The target is the adaptor protein ClpS core domain-containing protein from Coscinodiscophyceae.

Target sequence: MTLSAGPAVLDKPATKKEEKVDKEAKKESAGAKSKGWAVRLYNDPMNKREFVARCLTEVCGLNDGSAYQVMMAAHQFGRSVIGNYHLEMAELYRDQLTEHGLVVDMVPLDDE

Starting binder sequence: GPLDTSQLSPEEQQAFFQELFDRTQAYEERMAALGLDAADESDQLDRYFDEAYEALLRRYLARKQ

Predicted complex (target, then binder):
Amino acid sequence: MTLSAGPAVLDKPATKKEEKVDKEAKKESAGAKSKGWAVRLYNDPMNKREFVARCLTEVCGLNDGSAYQVMMAAHQFGRSVIGNYHLEMAELYRDQLTEHGLVVDMVPLDDE
Amino acid sequence: GPLDTSQLSPEEQQAFFQELFDRTQAYEERMAALGLDAADESDQLDRYFDEAYEALLRRYLARKQ
């Protein structure tokens, strides 16, 4: 069910020139594991369908049709992939969706 | 089980879910304009959604040869 939803969601670089020195130390410790993460939505009877779709639109930037598609897949099959993101964005979306009351997780996409 | 959109192409699926959203949103706005109770509106919206999903899916499937 994965769809290449948006091309630009995998990374959000906002760097300044002065942080390059620190990046090399952090890059060595984290570089091998940052291949991407699937953020997944689980069905939850406590959440209304329209509320779930709105959260997906507002938090993850899905368009209306894609949000409905993800929401319905979770309803019909128990779980659906919202999208694939780099670690920091996946953690942000997972945390924000959880704060809204949705049941979500994230899993690594090492080879896929 | 309930049939799903797996028989539709990715483009048809996108159109289907966008049309479903548009119909559901319009219904919700019409109910709100009529001042219906939020609890009653919620149950009516869920029922409308299920009926619209099934009807719309049948129309999309019927378009396939």
């Amino acid at each position: 069910m994965t769809l290449s939803a948006g091309p630009a969601v995998l990374d959000k670089p906002a760097t300044k020139k002065e942080e390059k020195v620190d990046k090399e130390a952090k890059k060595e410790s984290a570089g091998a594991k940052s291949k991407g993460w699937a953020v997944r939505l689980y069905n939850d009877p406590m959440n209304k369908r329209e509320f779930v779709a709105r959260c997906l639109t507002e938090v993850c930037g899905l368009n209306d049709g894609s949000a409905y598609q993800v929401m319905m897949a979770a309803h019909q099959f128990g779980r659906s992939v919202i999208g694939n993101y780099h670690l920091e964005m996946a953690e942000l979306y997972r945390d924000q969706l959880t704060e809204h009351g949705l049941v979500v997780d994230m899993v690594p996409l090492d080879d896929e | 089980g309930p049939l799903d959109t797996s028989q539709l192409s990715p483009e048809e699926q996108q159109a289907f879910f966008q049309e479903l959203f548009d119909r559901t949103q319009a219904y919700e706005e019409r109910m709100a304009a009529l001042g219906l109770d939020a609890a009653d509106e919620s149950d009516q919206l869920d029922r409308y959604f299920d009926e619209a999903y099934e009807a719309l899916l049948r129309r999309y499937l019927a378009r396939k040869q």

All structures here are computed rather than measured, as is every verdict on whether a substitution strengthens, weakens or maintains binding.

What happens when the starting binder, the first reference for comparison, takes F17W, F21Y and S42R?

It comes out far behind in the prediction. Originally, F17 and F21 on the binder's first helix lie against target Y68 and its neighbours, while S42 on the second hydrogen-bonds to target K48. The variant cannot be placed reliably, and no single substitution can be blamed.

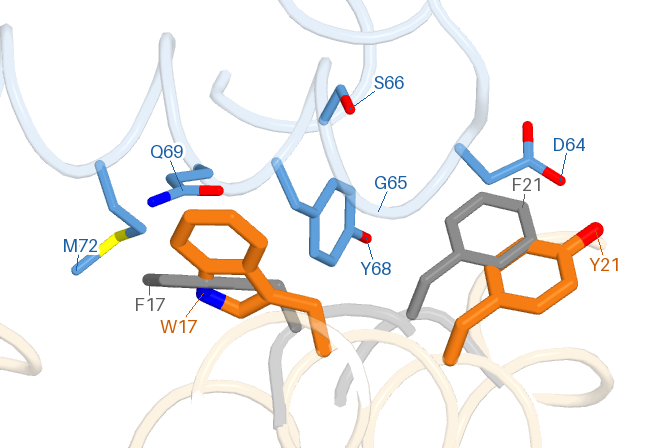
F17W and F21Y are overlaid on the earlier pose near target D64, Y68 and M72, with old side chains gray, new ones orange and target residues blue. The close-ups each come from a single predicted structure, whose polar contacts are dashed; the description keeps to bonds found in a majority of the models.

How does the binder fare with D46W and F49L on its second helix?

The prediction puts it far behind. Binder D46 only grazes target R49, but F49 rests against target R49, Y68, M71 and M72. Leucine may cover that patch poorly, or tryptophan may crowd it; the new contacts are uncertain.

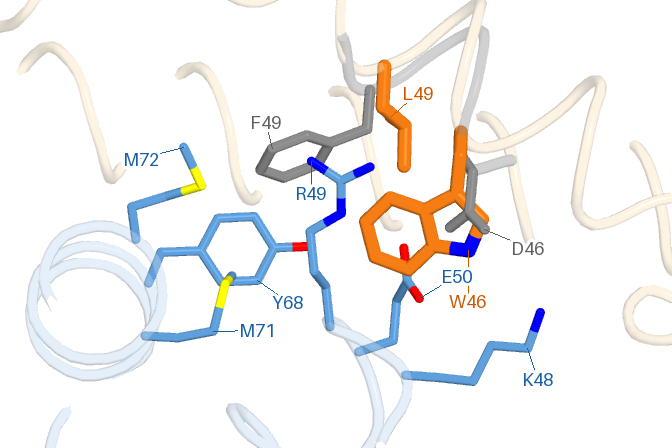
D46W and F49L are overlaid on the earlier pose beside target R49, Y68 and M71.

What do L20F and R59E do?

This step comes out ahead in the prediction and becomes the reference. Binder L20 touches target Y68, whereas F20 also reaches M72, plausibly burying more nonpolar surface. Position 59 has no lasting contact either way, though neither substitution is tested alone. Elsewhere, binder D46 gains a salt bridge and backbone hydrogen bond to target R49, and Y53 settles against target Q76, while L45 and F49 lose packing with target E50 and M72, respectively.

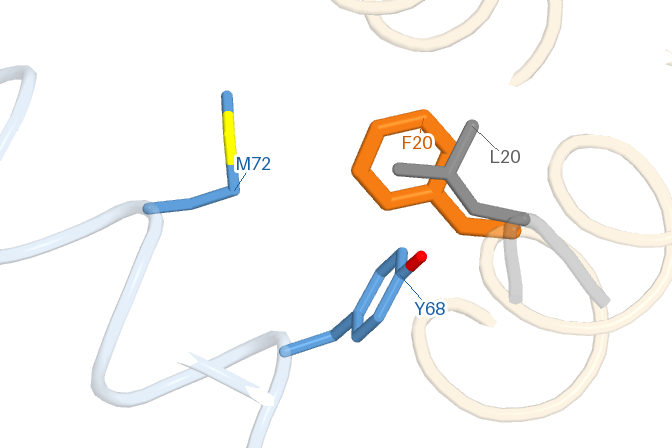
L20F is shown with target Y68 and M72.

Where do F17Y and D50M leave the design?

It lands far behind in the prediction, with no dependable binding arrangement. Binder F17 lies across target G65, Y68, Q69 and M72, where an added hydroxyl may fit badly. Methionine also lacks the charge that pairs binder D50 with target R49.

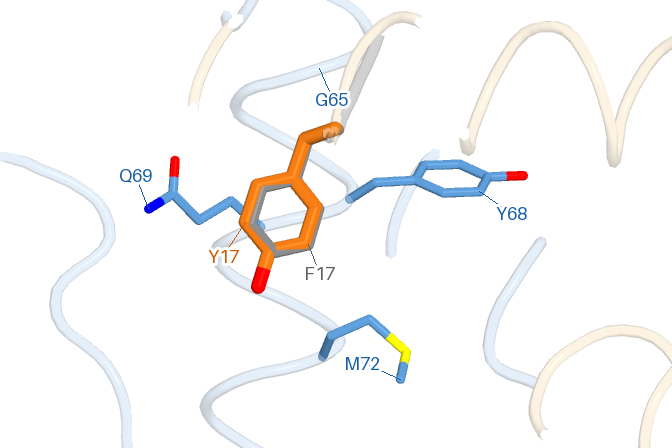
F17Y is shown with target G65, Y68, Q69 and M72.

What follows from pairing F17Q with F21Y?

The pair falls far behind in the prediction. Both original rings touch target Y68, and the variant's placement is unclear. Flexible, polar glutamine is probably a poor stand-in for a broad nonpolar ring, but this step does not separate the substitutions.

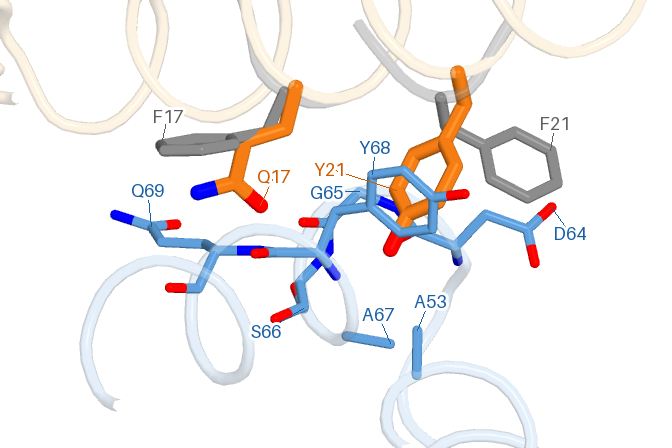
F17Q and F21Y are overlaid on the earlier pose near target D64, G65 and Y68.

What does D50V do alone?

It sends the design far behind in the prediction. Valine cannot keep the salt bridge from the binder's second helix to target R49, and no convincing complex emerges. As the only substitution, it suggests that this charge pair helps anchor the interface.

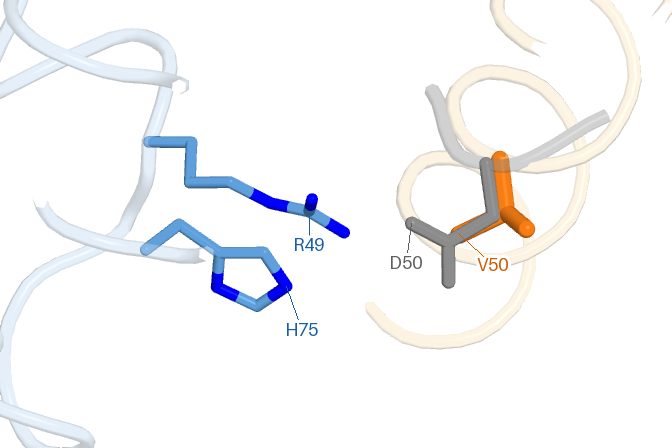
D50V is overlaid on the earlier pose near target R49 and H75.

How do Q13H and F20Y affect the design?

Together they come out far behind in the prediction, without a trustworthy fit. On the first helix, binder Q13 hydrogen-bonds to target Q69, and F20 meets target Y68 and M72. Histidine may miss that bond, or tyrosine's hydroxyl may be costly to bury.

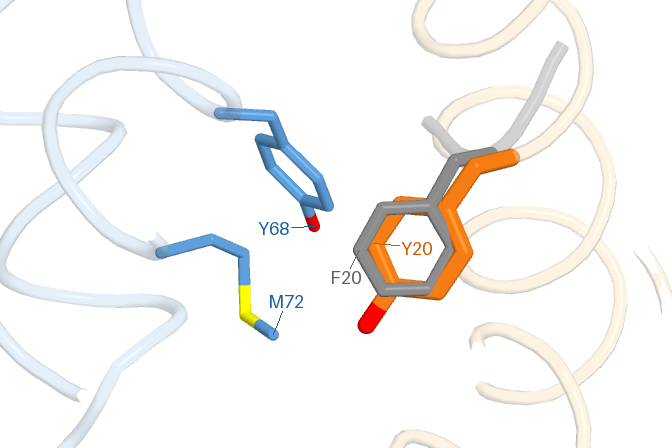
F20Y is overlaid on the earlier pose beside target Y68 and M72.

What if F17V, Q25Y and D50E arrive together?

The variant trails far behind in the prediction, its contacts unresolved. Valine offers less surface than binder F17, and tyrosine adds bulk where Q25 skims target E50 and Y68. Glutamate keeps the charge facing target R49 but lengthens the side chain. Any of these could contribute.

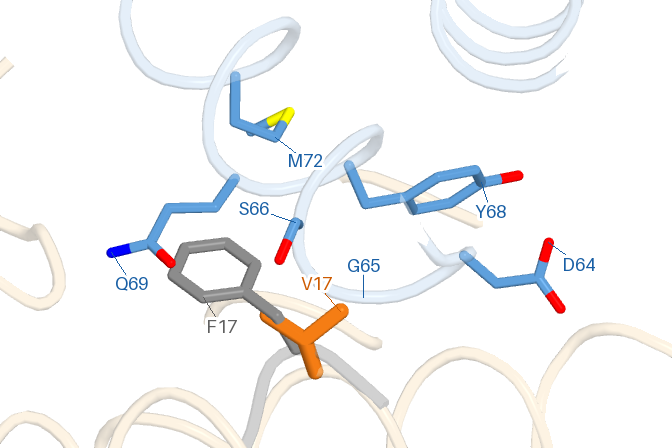
F17V is overlaid on the earlier pose near target G65, Y68, Q69 and M72.

What comes of Q18Y, F20W and E28K?

This combination ends far behind in the prediction and has no settled placement. Binder E28 sits near like-charged target E50, so lysine looks chemically reasonable. Any benefit may be outweighed by tryptophan's bulk against target Y68 and M72, or by tyrosine's where binder Q18 brushes target D64 and G65.

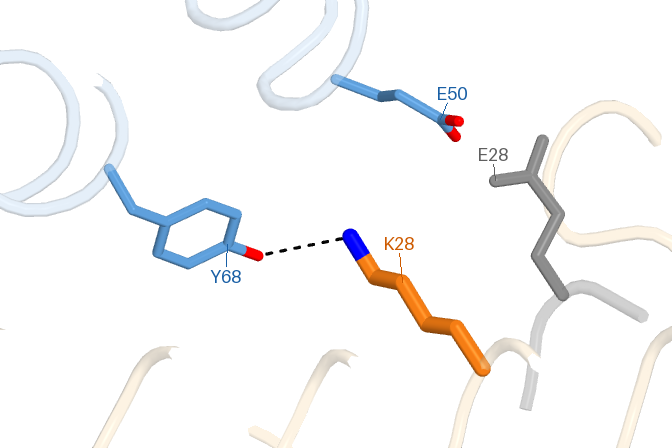
E28K is shown with target E50 and Y68.

How does T24I compare with the reference?

It comes out ahead in the prediction and is carried forward. Both side chains lean on target Y68 from the first helix, but isoleucine trades a hydroxyl for more hydrocarbon, which likely suits the aromatic ring. Binder S42 also regains its hydrogen bond to target K48.

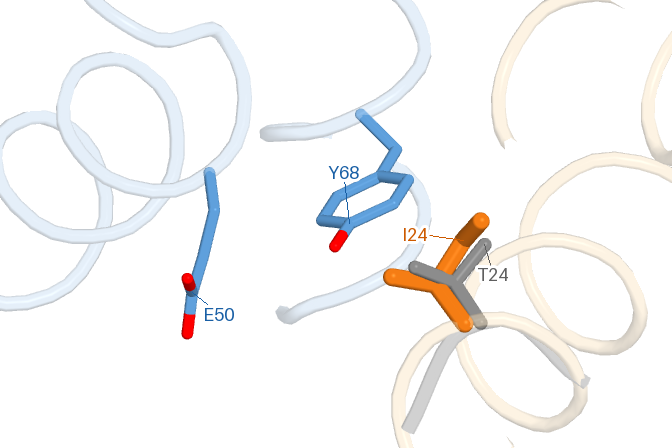
T24I is shown with target E50 and Y68.

What is the effect of F17L with D50V?

The prediction leaves this pair far behind, with no clear docking arrangement. Leucine stays nonpolar but gives up the flat ring against target Y68 and M72. Since D50V, which removes the bridge to target R49, already does badly alone, little can be concluded about leucine.

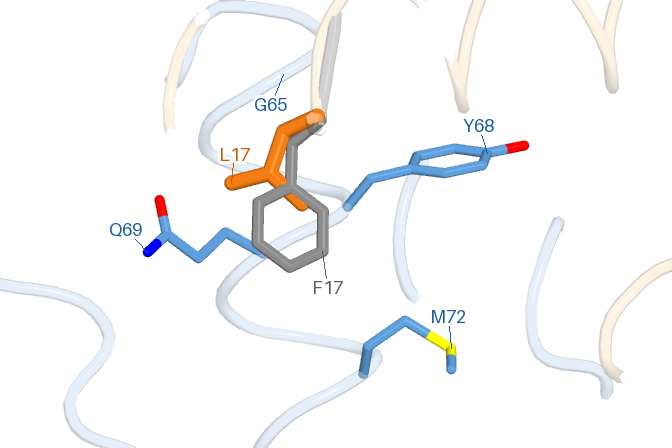
F17L is overlaid on the earlier pose near target G65, Y68, Q69 and M72.

How do D4G, F21V and Y53V fare?

They come out far behind in the prediction. In the reference, binder loop residue D4 touches target F77, F21 meets target D64 and Y68, and Y53 lies against target M72 and Q76, hydrogen-bonding to the latter. Smaller side chains probably surrender much of this, though the new interface is uncertain.

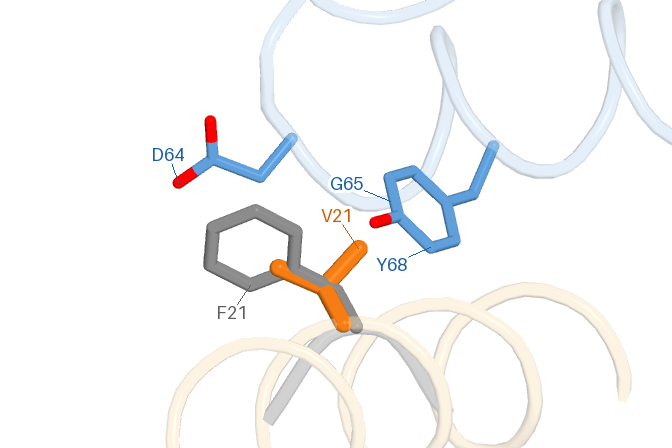
F21V is overlaid on the earlier pose beside target D64, G65 and Y68.

What happens with F17D and L45Y?

The design drops far behind in the prediction. Binder D17 still touches target G65 and Q69 but loses Y68 and M72, suggesting that a short acid cannot replace the ring. Position 45 only grazes target E50 either way. Some packing appears elsewhere, but binder D4 leaves target F77, and the hydrogen bonds to target Q69 and K48 disappear.

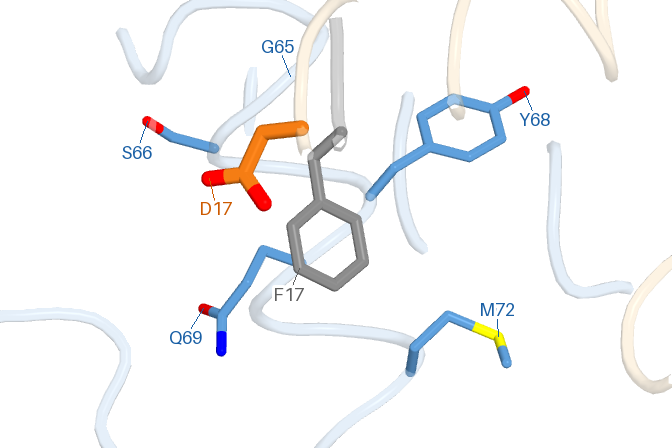
F17D is shown with target G65, Y68, Q69 and M72.

Where do F21Y, E28D and D46E leave the design?

It moves ahead in the prediction, and all three enter the reference. Binder Y21 keeps the contacts with target D64 and Y68, and the shorter D28 no longer sits close to target E50, perhaps easing repulsion. Binder E46 retains the salt bridge and backbone hydrogen bond to target R49, while adding packing and a hydrogen bond to that residue's backbone.

Elsewhere, binder Q25 gains hydrogen bonds to target E50 and Y68, and D43 forms a salt bridge with target K48. The credit cannot be divided, but F21Y is evidently tolerated here, which casts suspicion on its partners in earlier steps.

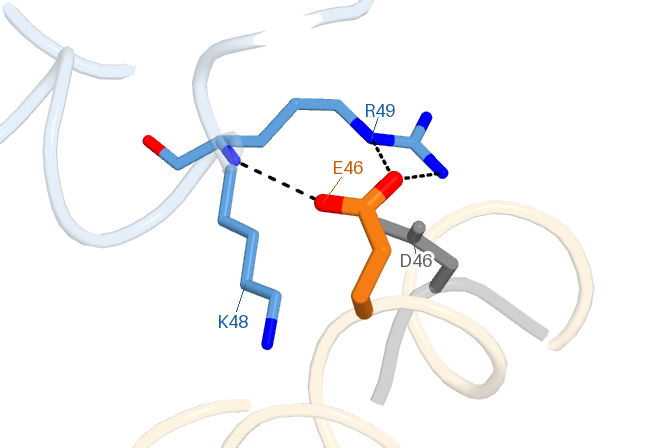
D46E is shown with target K48 and R49.

What does F49N do by itself?

It puts the binder far behind in the prediction, with no reliable placement. Binder F49 spans target R49, E50, Y68 and M71 in the reference. Asparagine is probably too small and polar to cover the same surface.

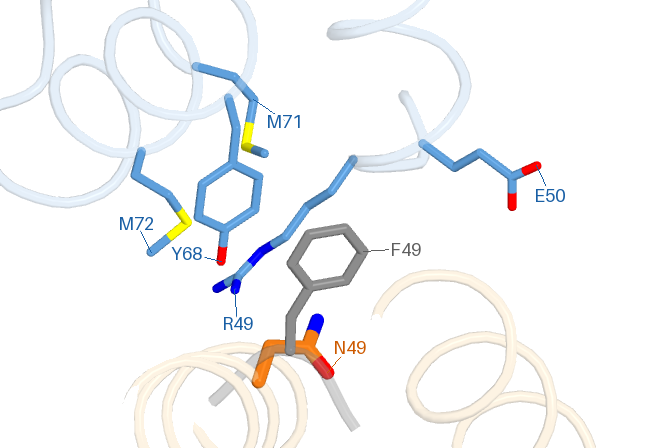
F49N is shown with target R49, E50, Y68 and M71.

What if F20H, L45Q and F49L are combined?

The result is far behind in the prediction, and its geometry is doubtful. Two binder phenyl rings that touch target Y68 are replaced, along with the leucine resting on target E50. Reduced nonpolar coverage is a plausible shared cause.

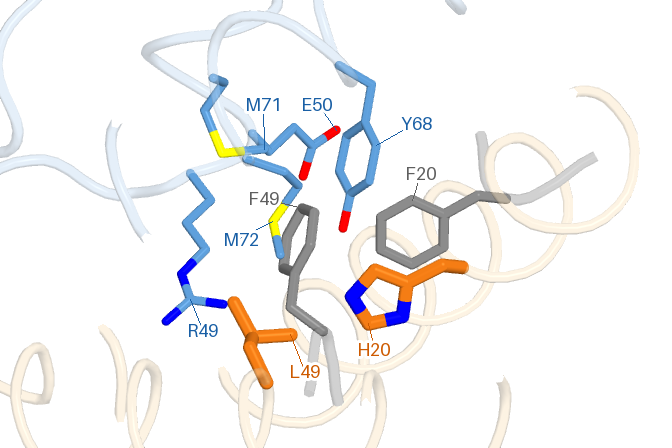
F20H and F49L are shown with target R49, Y68, M71 and M72.

How does the design respond to Y21R?

It falls far behind in the prediction. Binder Y21 lies against target D64 and Y68, and although arginine could in principle pair with that aspartate, no credible complex results. The position seems to need an aromatic ring more than a complementary charge.

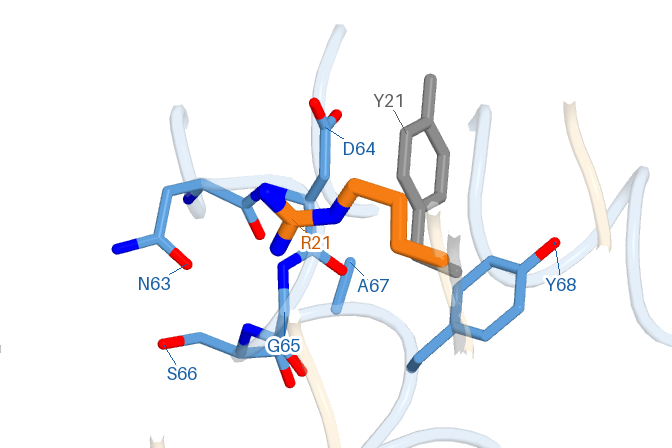
Y21R is overlaid on the earlier pose near target D64, G65 and Y68.

What comes of F49Y?

This variant comes out far behind in the prediction, its position on the target undetermined. Only a hydroxyl is added to the ring beside target R49, E50, Y68 and M71. The site may lack either room or a hydrogen-bond partner for it.

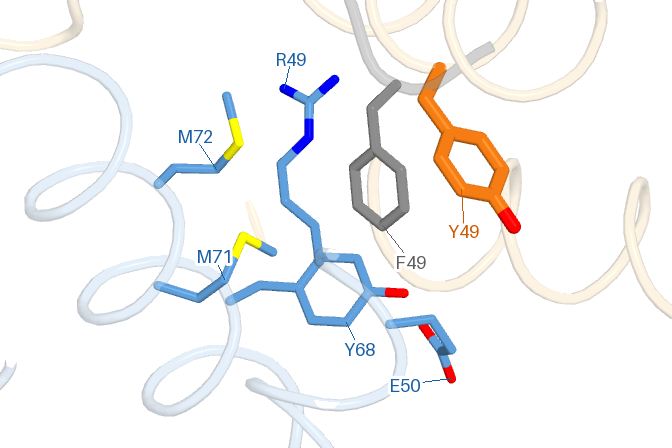
F49Y is overlaid on the earlier pose near target R49, E50, Y68 and M71.

What do Y21H, E46Y and F49W do together?

The prediction places them far behind, without a dependable interface. Histidine shrinks the ring against target D64 and Y68, tyrosine removes a charge paired with target R49, and tryptophan may overfill the space beside target M71. Their separate costs are unknown.

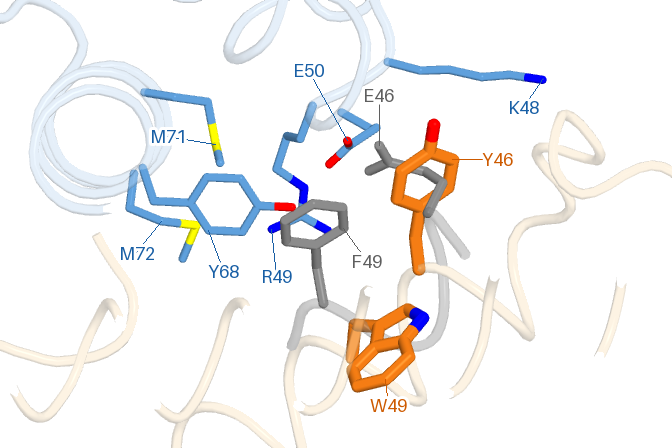
E46Y and F49W are overlaid on the earlier pose near target K48, R49, Y68 and M71.

The best design overall carries L20F, F21Y, T24I, E28D, D46E and R59E. It comes out far ahead of the start in the prediction, with a confidently modelled interface.

Final binder sequence: GPLDTSQLSPEEQQAFFQEFYDRIQAYDERMAALGLDAADESDQLERYFDEAYEALLREYLARKQ

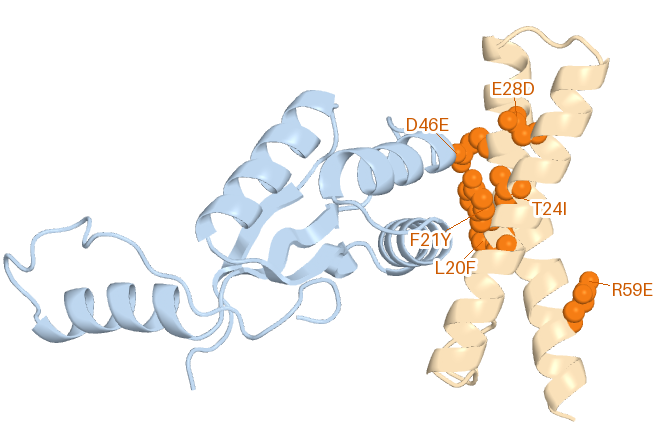
The whole final complex is shown with the target pale blue, the binder pale orange and side chains that differ from the start as orange spheres.

Against this target, the predictions favor aromatic and nonpolar coverage around target Y68 and M72. The binder's first helix supplies it through phenylalanine at 17 and 20, tyrosine or phenylalanine at 21, and isoleucine at 24. The second helix adds F49 against target Y68 and M71, and Y53 against target M72 and Q76.

Beside that patch, they favor acidic binder residues: E46 and D50 for target R49, and D43 for target K48. Hydrogen bonds from binder Q13, Q25, S42 and Y53 complete the modelled interface.

The clearest things to avoid, each tested alone, are asparagine or even tyrosine at binder position 49, arginine at 21, and valine in place of the acid at 50. Every variant that replaces F17 or F20 also falls far behind in the prediction, though always with other substitutions, so keeping those rings is prudent but less directly supported.